User: A methionine stands out among the mostly polar helix residues at a site on the inner membrane lipoprotein YiaD from Cardiobacteriaceae. How does a 65-residue minibinder meet this site?

Target: MKTKYSSYLSLVVALILSGCTGMTQNQEAALGAAVGAVAGGVLGHQVNHKNGRYVGAVAGALAGAAIGNYMNRQQEQLQQQLQGTGVNVSRINESTLQLNIPGDVLFATNQYQIQPNFYSTLNTVAQTLNQYPQTIVHVYGYTDNTGNANYNLGLSERRANSAAQYLMSQGVNPQRIVVRGFGENYPRASNATAQGRQQNRRVEIFIKAIDQNNPNAAYQPMH

Starting binder: DKYADERIALFYQRVKLIPKLGDFTKEQLLAYAKANSTPEVYAYFEKKYGNLSLEDILKEMKKLV

Predicted structure:
Amino acid sequence: MKTKYSSYLSLVVALILSGCTGMTQNQEAALGAAVGAVAGGVLGHQVNHKNGRYVGAVAGALAGAAIGNYMNRQQEQLQQQLQGTGVNVSRINESTLQLNIPGDVLFATNQYQIQPNFYSTLNTVAQTLNQYPQTIVHVYGYTDNTGNANYNLGLSERRANSAAQYLMSQGVNPQRIVVRGFGENYPRASNATAQGRQQNRRVEIFIKAIDQNNPNAAYQPMH
Amino acid sequence: DKYADERIALFYQRVKLIPKLGDFTKEQLLAYAKANSTPEVYAYFEKKYGNLSLEDILKEMKKLV
Repeated sequence: MKTKYSSYLSLVVALILSGCTGMTQNQEAALGAAVGAVAGGVLGHQVNHKNGRYVGAVAGALAGAAIGNYMNRQQEQLQQQLQGTGVNVSRINESTLQLNIPGDVLFATNQYQIQPNFYSTLNTVAQTLNQYPQTIVHVYGYTDNTGNANYNLGLSERRANSAAQYLMSQGVNPQRIVVRGFGENYPRASNATAQGRQQNRRVEIFIKAIDQNNPNAAYQPMH
Repeated sequence: DKYADERIALFYQRVKLIPKLGDFTKEQLLAYAKANSTPEVYAYFEKKYGNLSLEDILKEMKKLV
């Protein structure tokens, strides 16, 4: 980060002197248009098919009034089909669902290959994502705080990537998927206990509805 | 930065699975990379690849895998 980021920082500082951190309002609008075009292309194709697919007002996105019911149906299906799997399903807000998958169920110690006995559960997740295509899927990896922090960043990224690649292999369009590893950052429980560390070793999947009036919001990170 | 290159390599492994990748603009690829990166990793990505054509970005990322 030293010499290269110093030169890089000089370029970024020159740009920032004309606006805010990395982006102006015009740059954010251009990013939103570019991201929306990617999402629109993917979801436009999926939305126009029949036989249980949703017909939206705009290709690749949902009318705002439809989001609540769309996510209600998706939540109900996931909760019913994932009972007893170890996956916790919760509603964050009107437009966002969260799946919590314990890392110890999904991976062996220090591994990022998905344990084969969990494939059927991930197939169920992928099937629901394919039935409700007007969402962006954020796949986040986390570790506990033991070991090297940079190693944990890498491990969490590889773990999140493995889960995402499996969903893609089951038909989920890669353009809908955002992957990030956070390593030991953002613990959900205390790292001082073994039980808390086990809760911190996890993959979280956020399913975020695409609002036609603000399609870029679904790509915004949860952290 | 070897951690940034590893993350870009993982990103490429997902990008190559996009069915109509040839229909992407460079702007769309950069926006997708930004959504999939921390600010520090994306700053590194843009410095390394931002002046390249879409085709050359894909070729250079492929070398990391």

Model: The structures and outcomes I describe are computed predictions, plausible but untested by experiment. The binder's first helix lies against the target helix carrying that methionine, M168, along with E157 and N161. Its second helix meets the target strand that begins at I177. This starting design is the first incumbent, the best so far, on which substitutions are made.

User: Do L to E at position 10, R to K at 14 and L to F at 17 bring about stronger binding than the incumbent's?

Model: No, predicted binding weakens greatly, and the incumbent stays. In helix 1, L10 rests against the target's E157, R158 and N161, while R14 hydrogen-bonds to N161 and reaches M168 and V179. L17 only grazes the target. The variant has no reliable placement, perhaps because glutamate repels E157 and lysine cannot reproduce arginine's contacts.

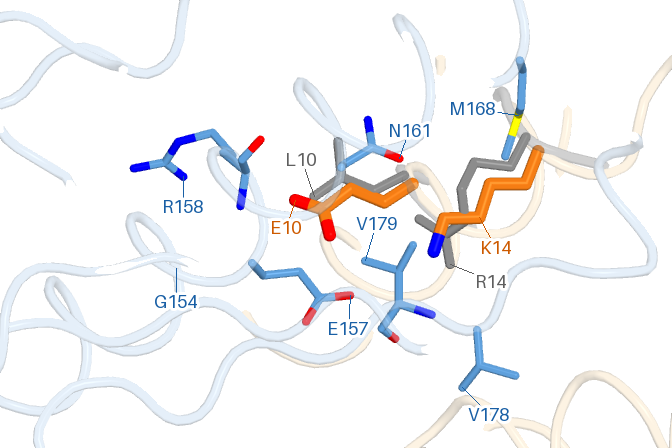
L to E at position 10 and R to K at 14, old side chains gray and new ones orange, with target E157, R158, N161 and M168 in blue. Dashes in these pictures mark polar contacts in a single prediction; the text counts only contacts that most of the models share.

User: Is it true, as my colleague thinks, that R to V at position 7, L to Q at 17 and A to R at 31 give poorer binding?

Model: Yes, predicted binding is far poorer, with no dependable docking. R7 in helix 1 lies along the target's L153 and E157, so valine may remove a useful polar partner for that glutamate. A31 in helix 2 hardly meets the target, but a long, charged replacement could also contribute.

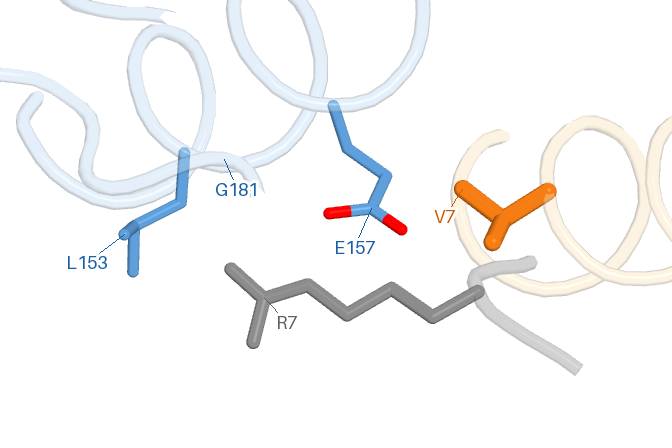
R to V at position 7, beside target L153 and E157.

User: Say whether D to S at position 1, L to W at 17 and E to M at 27 raise binding.

Model: They don't; they lower predicted binding sharply and leave the binder's placement uncertain. D1 and E27 have no lasting target contact, and L17 only brushes the target's M168 and P174, so the contacts don't explain the loss.

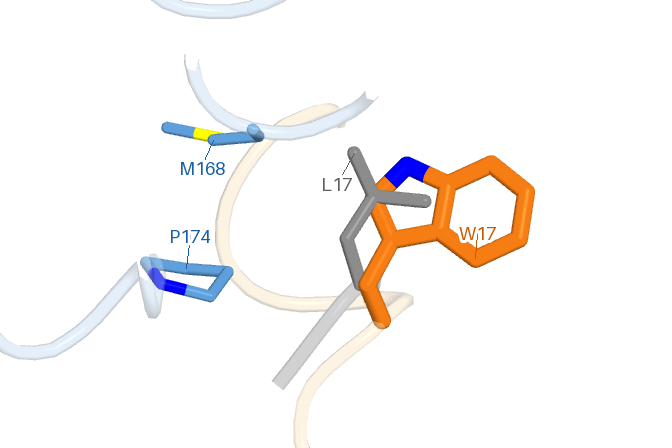
L to W at position 17, near target M168 and P174.

User: After T to M at position 38, does the binder attach better than before?

Model: Yes, it is predicted to attach better, and this design becomes the incumbent. In the loop after helix 2, T38 scarcely reaches the target's R180, whereas M38 settles against F182 as the binder shifts. A longer, flexible, nonpolar side chain probably suits that aromatic ring.

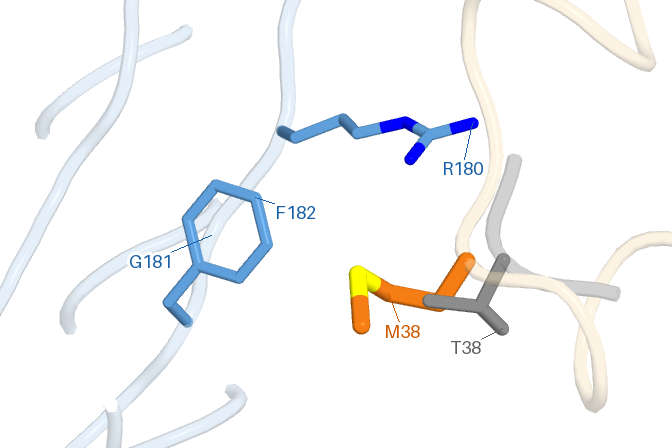
T to M at position 38, with target R180, G181 and F182.

User: Is the design with Y to E at position 3, L to Y at 17 and N to H at 36 predicted to bind more strongly?

Model: No, it is predicted to bind far more weakly, without a clear docked position. N36 in helix 2 touches the target's V178 and hydrogen-bonds to the V179 backbone, a fit that histidine may not manage. Y3 in helix 1 rests on the target's N150, and glutamate there might be repelled by nearby E157.

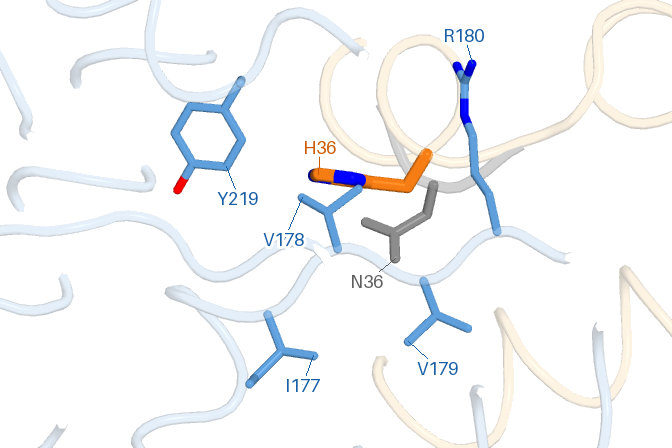
N to H at position 36, by target V178, V179 and R180.

User: Should the combination of Y to R at position 3, R to S at 7 and S to L at 37 be avoided?

Model: No, it boosts predicted binding, and all three join the incumbent. The binder shifts, and position 3 trades the target's N150 for contact with L153 and a salt bridge to E157. S7 gives up arginine's packing but hydrogen-bonds to E157. Loop position 37 keeps its backbone bond to the target's R180. Better pairing with E157 is a plausible cause, though no substitution is isolated.

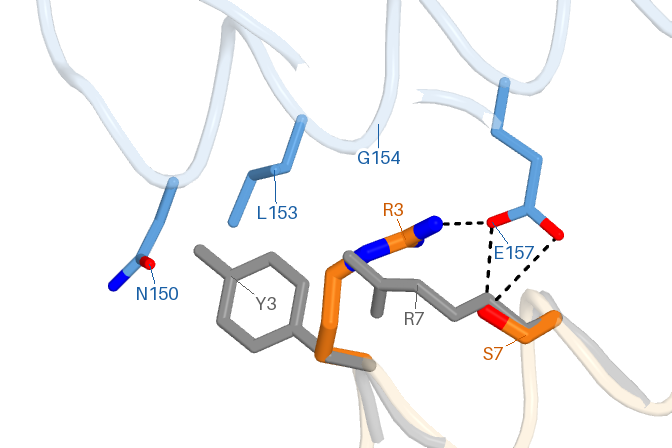
Y to R at position 3 and R to S at 7, with target N150, L153 and E157.

User: Does N to S at position 51 bring about stronger binding?

Model: No; predicted binding roughly matches the incumbent's, so N51 stays. The binder shifts, but neither side chain at this loop position keeps in touch with the target.

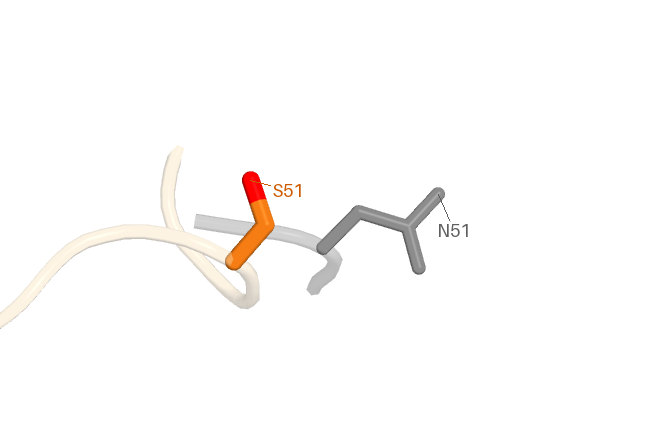
N to S at position 51, with no target residue close enough to draw.

User: My colleague thinks L to W at position 17, Q to M at 28 and Y to F at 42 give poorer binding. Is that true?

Model: No, modelled binding is comparable, and the incumbent stands. In a shifted arrangement, W17 leans on the target's M168, and the binder's K34 meets the target's M23. Position 28 in helix 2 loses the target's V42, while binder position 42 in helix 3 stays out of contact. Gains and losses may cancel, and tryptophan at 17 is evidently tolerable here.

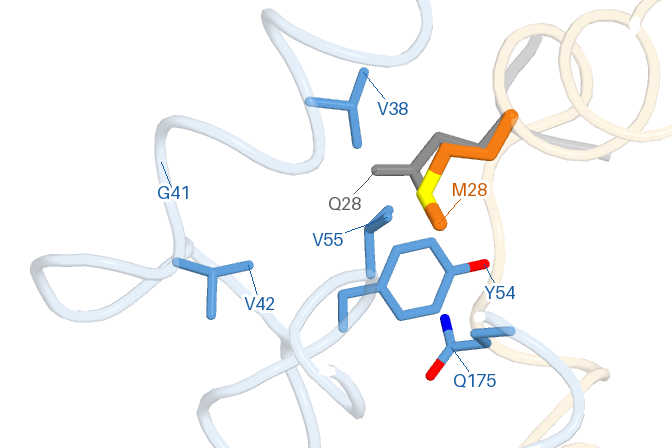
Q to M at position 28, near target V38, V42 and Q175.

User: Say whether L to Q at position 21 raises binding.

Model: It doesn't; predicted binding is flat, and L21 stays. Neither residue engages the target from this loop. As the binder moves, its N36 gains a backbone hydrogen bond to the target's R180, while its F24 leaves Q175.

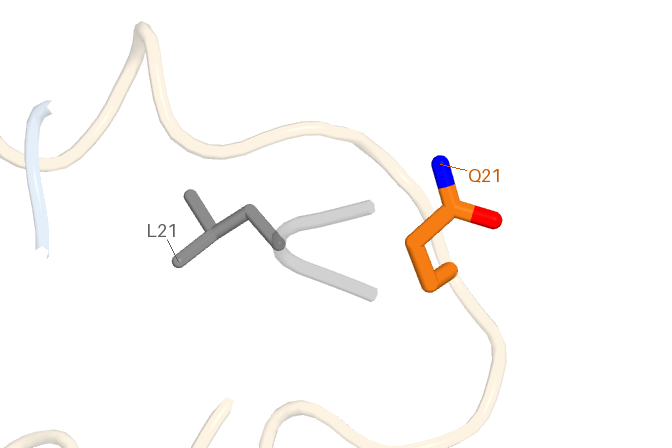
L to Q at position 21, with no target residue near enough to show.

User: After L to H at position 10, Y to N at 32 and Y to M at 42, does the binder attach better?

Model: No, it is expected to attach far less well, and no trustworthy complex emerges. Y32 in helix 2 hydrogen-bonds to the target's backbone at P174 and I177 and lies against Q175. Asparagine is probably too short to do the same, and histidine may also disturb the packing at 10.

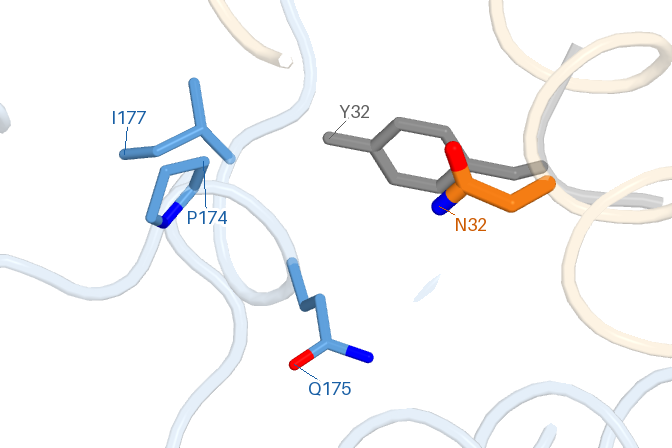
Y to N at position 32, with target P174, Q175 and I177.

User: Is the design with R to Y at position 3, L to I at 10 and Q to D at 28 predicted to bind more strongly?

Model: No, its predicted binding is weaker, so the incumbent remains. With the binder repositioned, Y3 lacks the salt bridge to the target's E157, and I10, branched nearer the backbone, keeps E157 and N161 but loses R158. D28 exchanges the target's V42 for a salt bridge with the target's R53, which apparently does not compensate.

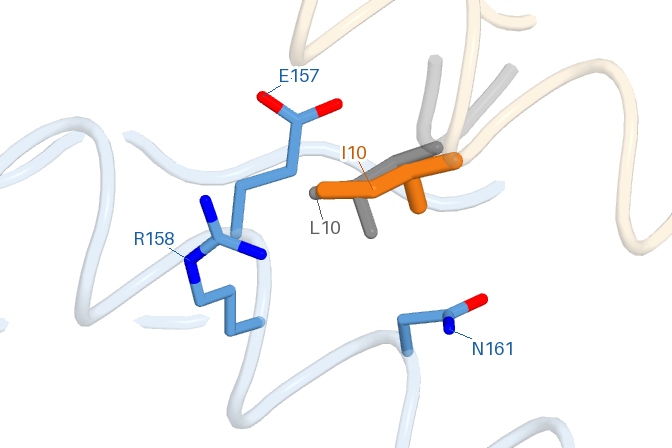
L to I at position 10, with target E157, R158 and N161.

User: Should the combination of Q to V at position 13, L to M at 17 and F to Y at 24 be avoided?

Model: Yes, predicted binding drops. V13 and M17 turn helix 1's glancing contacts into packing against the target's Q165, with M17 also on M168. The binder shifts, and loop residue 24 moves from Q175 to the target's V12 and I16. These contacts don't clearly explain the drop, but they show that extra packing need not help.

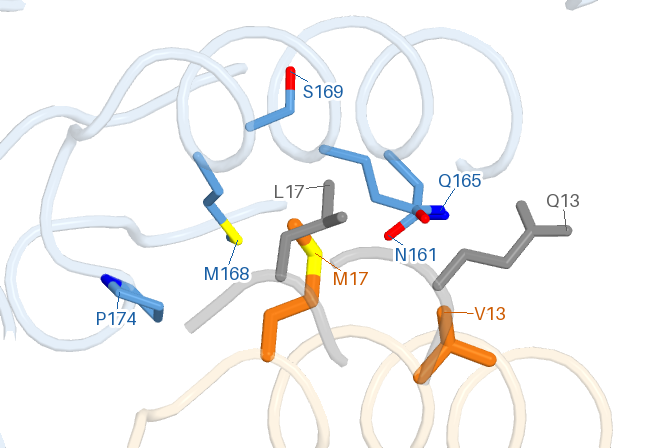
Q to V at position 13 and L to M at 17, by target Q165 and M168.

User: Do L to K at position 10, I to Y at 18 and A to L at 35 bring about stronger binding?

Model: No, computed binding weakens greatly, with no convincing placement. Loop residue I18 nestles against the target's P174 and Q175. A35 in helix 2 touches the target's Y219 and bonds through its backbone to R180. Larger residues may crowd both spots, and lysine at 10 brings positive charge near the target's R158.

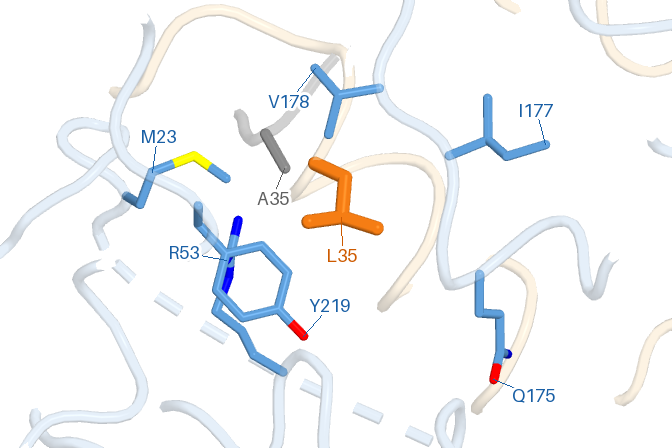
A to L at position 35, near target I177, V178 and Y219.

User: Is my colleague correct that K to A at position 20, A to F at 31 and L to F at 54 give poorer binding?

Model: No, this design is predicted to bind more strongly and becomes the incumbent. Where A31 only skims the target's V35, F31 lies against the target's N216 and Y219. The binder's K34 also gains a backbone bond to R180. Loop position 20 stays marginal, and position 54 in helix 4 makes no lasting contact. Aromatic packing is the likeliest explanation, though the three arrive together.

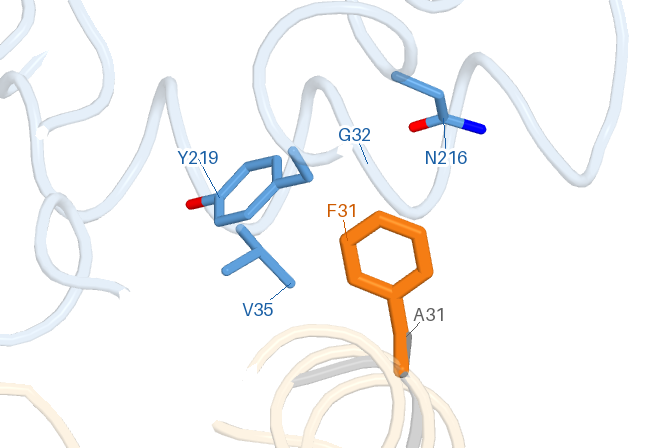
A to F at position 31, with target V35, N216 and Y219.

User: Say whether I to L at position 18, Y to L at 32 and P to Y at 39 raise binding.

Model: They don't; they lower predicted binding steeply, leaving the docking unresolved. Leucine lacks the hydroxyl with which Y32 can bond to the target's backbone, and the ring that meets Q175 and Y219. That may be the main loss, though reshaping I18, or replacing P39 in helix 3 near the target's R180, could matter too.

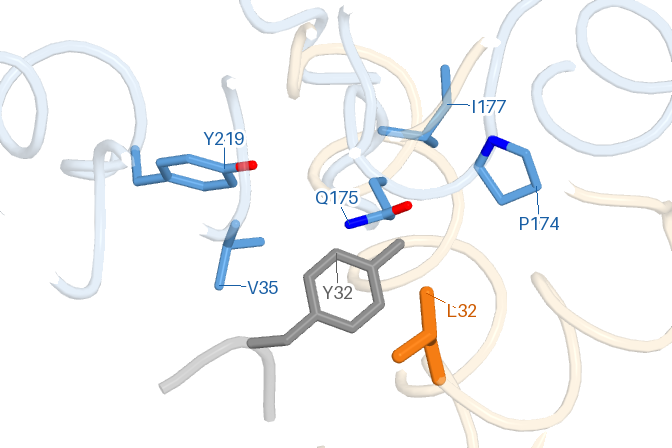
Y to L at position 32, among target P174, Q175, I177 and Y219.

User: Which design is best overall?

Model: The incumbent, carrying R3, S7, A20, F31, L37, M38 and F54, is predicted to bind far better than the start, with a confidently modelled interface. Its sequence is: DKRADESIALFYQRVKLIPALGDFTKEQLLFYAKANLMPEVYAYFEKKYGNLSFEDILKEMKKLV

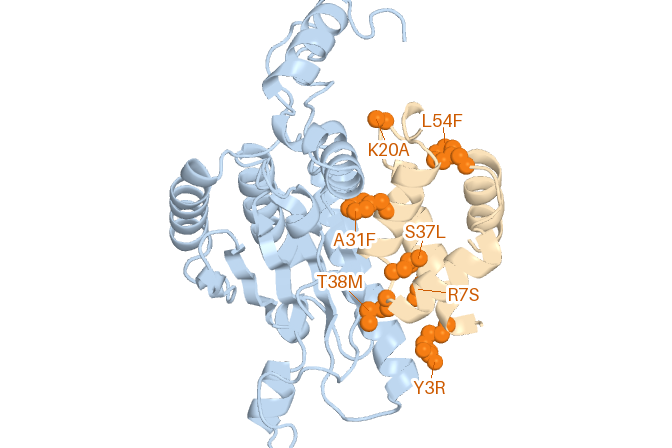
The final complex, with the target pale blue, the binder pale orange and side chains that differ from the start as orange spheres.

User: What does this target want from a binder?

Model: Along the target's helix, the predictions favor arginine at binder position 3 against L153, although its E157 salt bridge is absent from the final model. They also favor serine at 7 bonding to E157, leucine at 10, and arginine at 14 bonding to N161.

Around the target's strand, they favor Y32 and N36 bonding to its backbone, I18 and F24 beside Q175, and the binder's backbone at 34, 35 and 37 bonding to R180. An aromatic ring at 31 appears to suit the target's Y219, and methionine at 38, against F182, is the only gain traced to one substitution.

The predictions disfavor designs that put charge at 10, remove tyrosine at 32 or enlarge 35 or 36, though each of those warnings rests on substitutions made alongside others.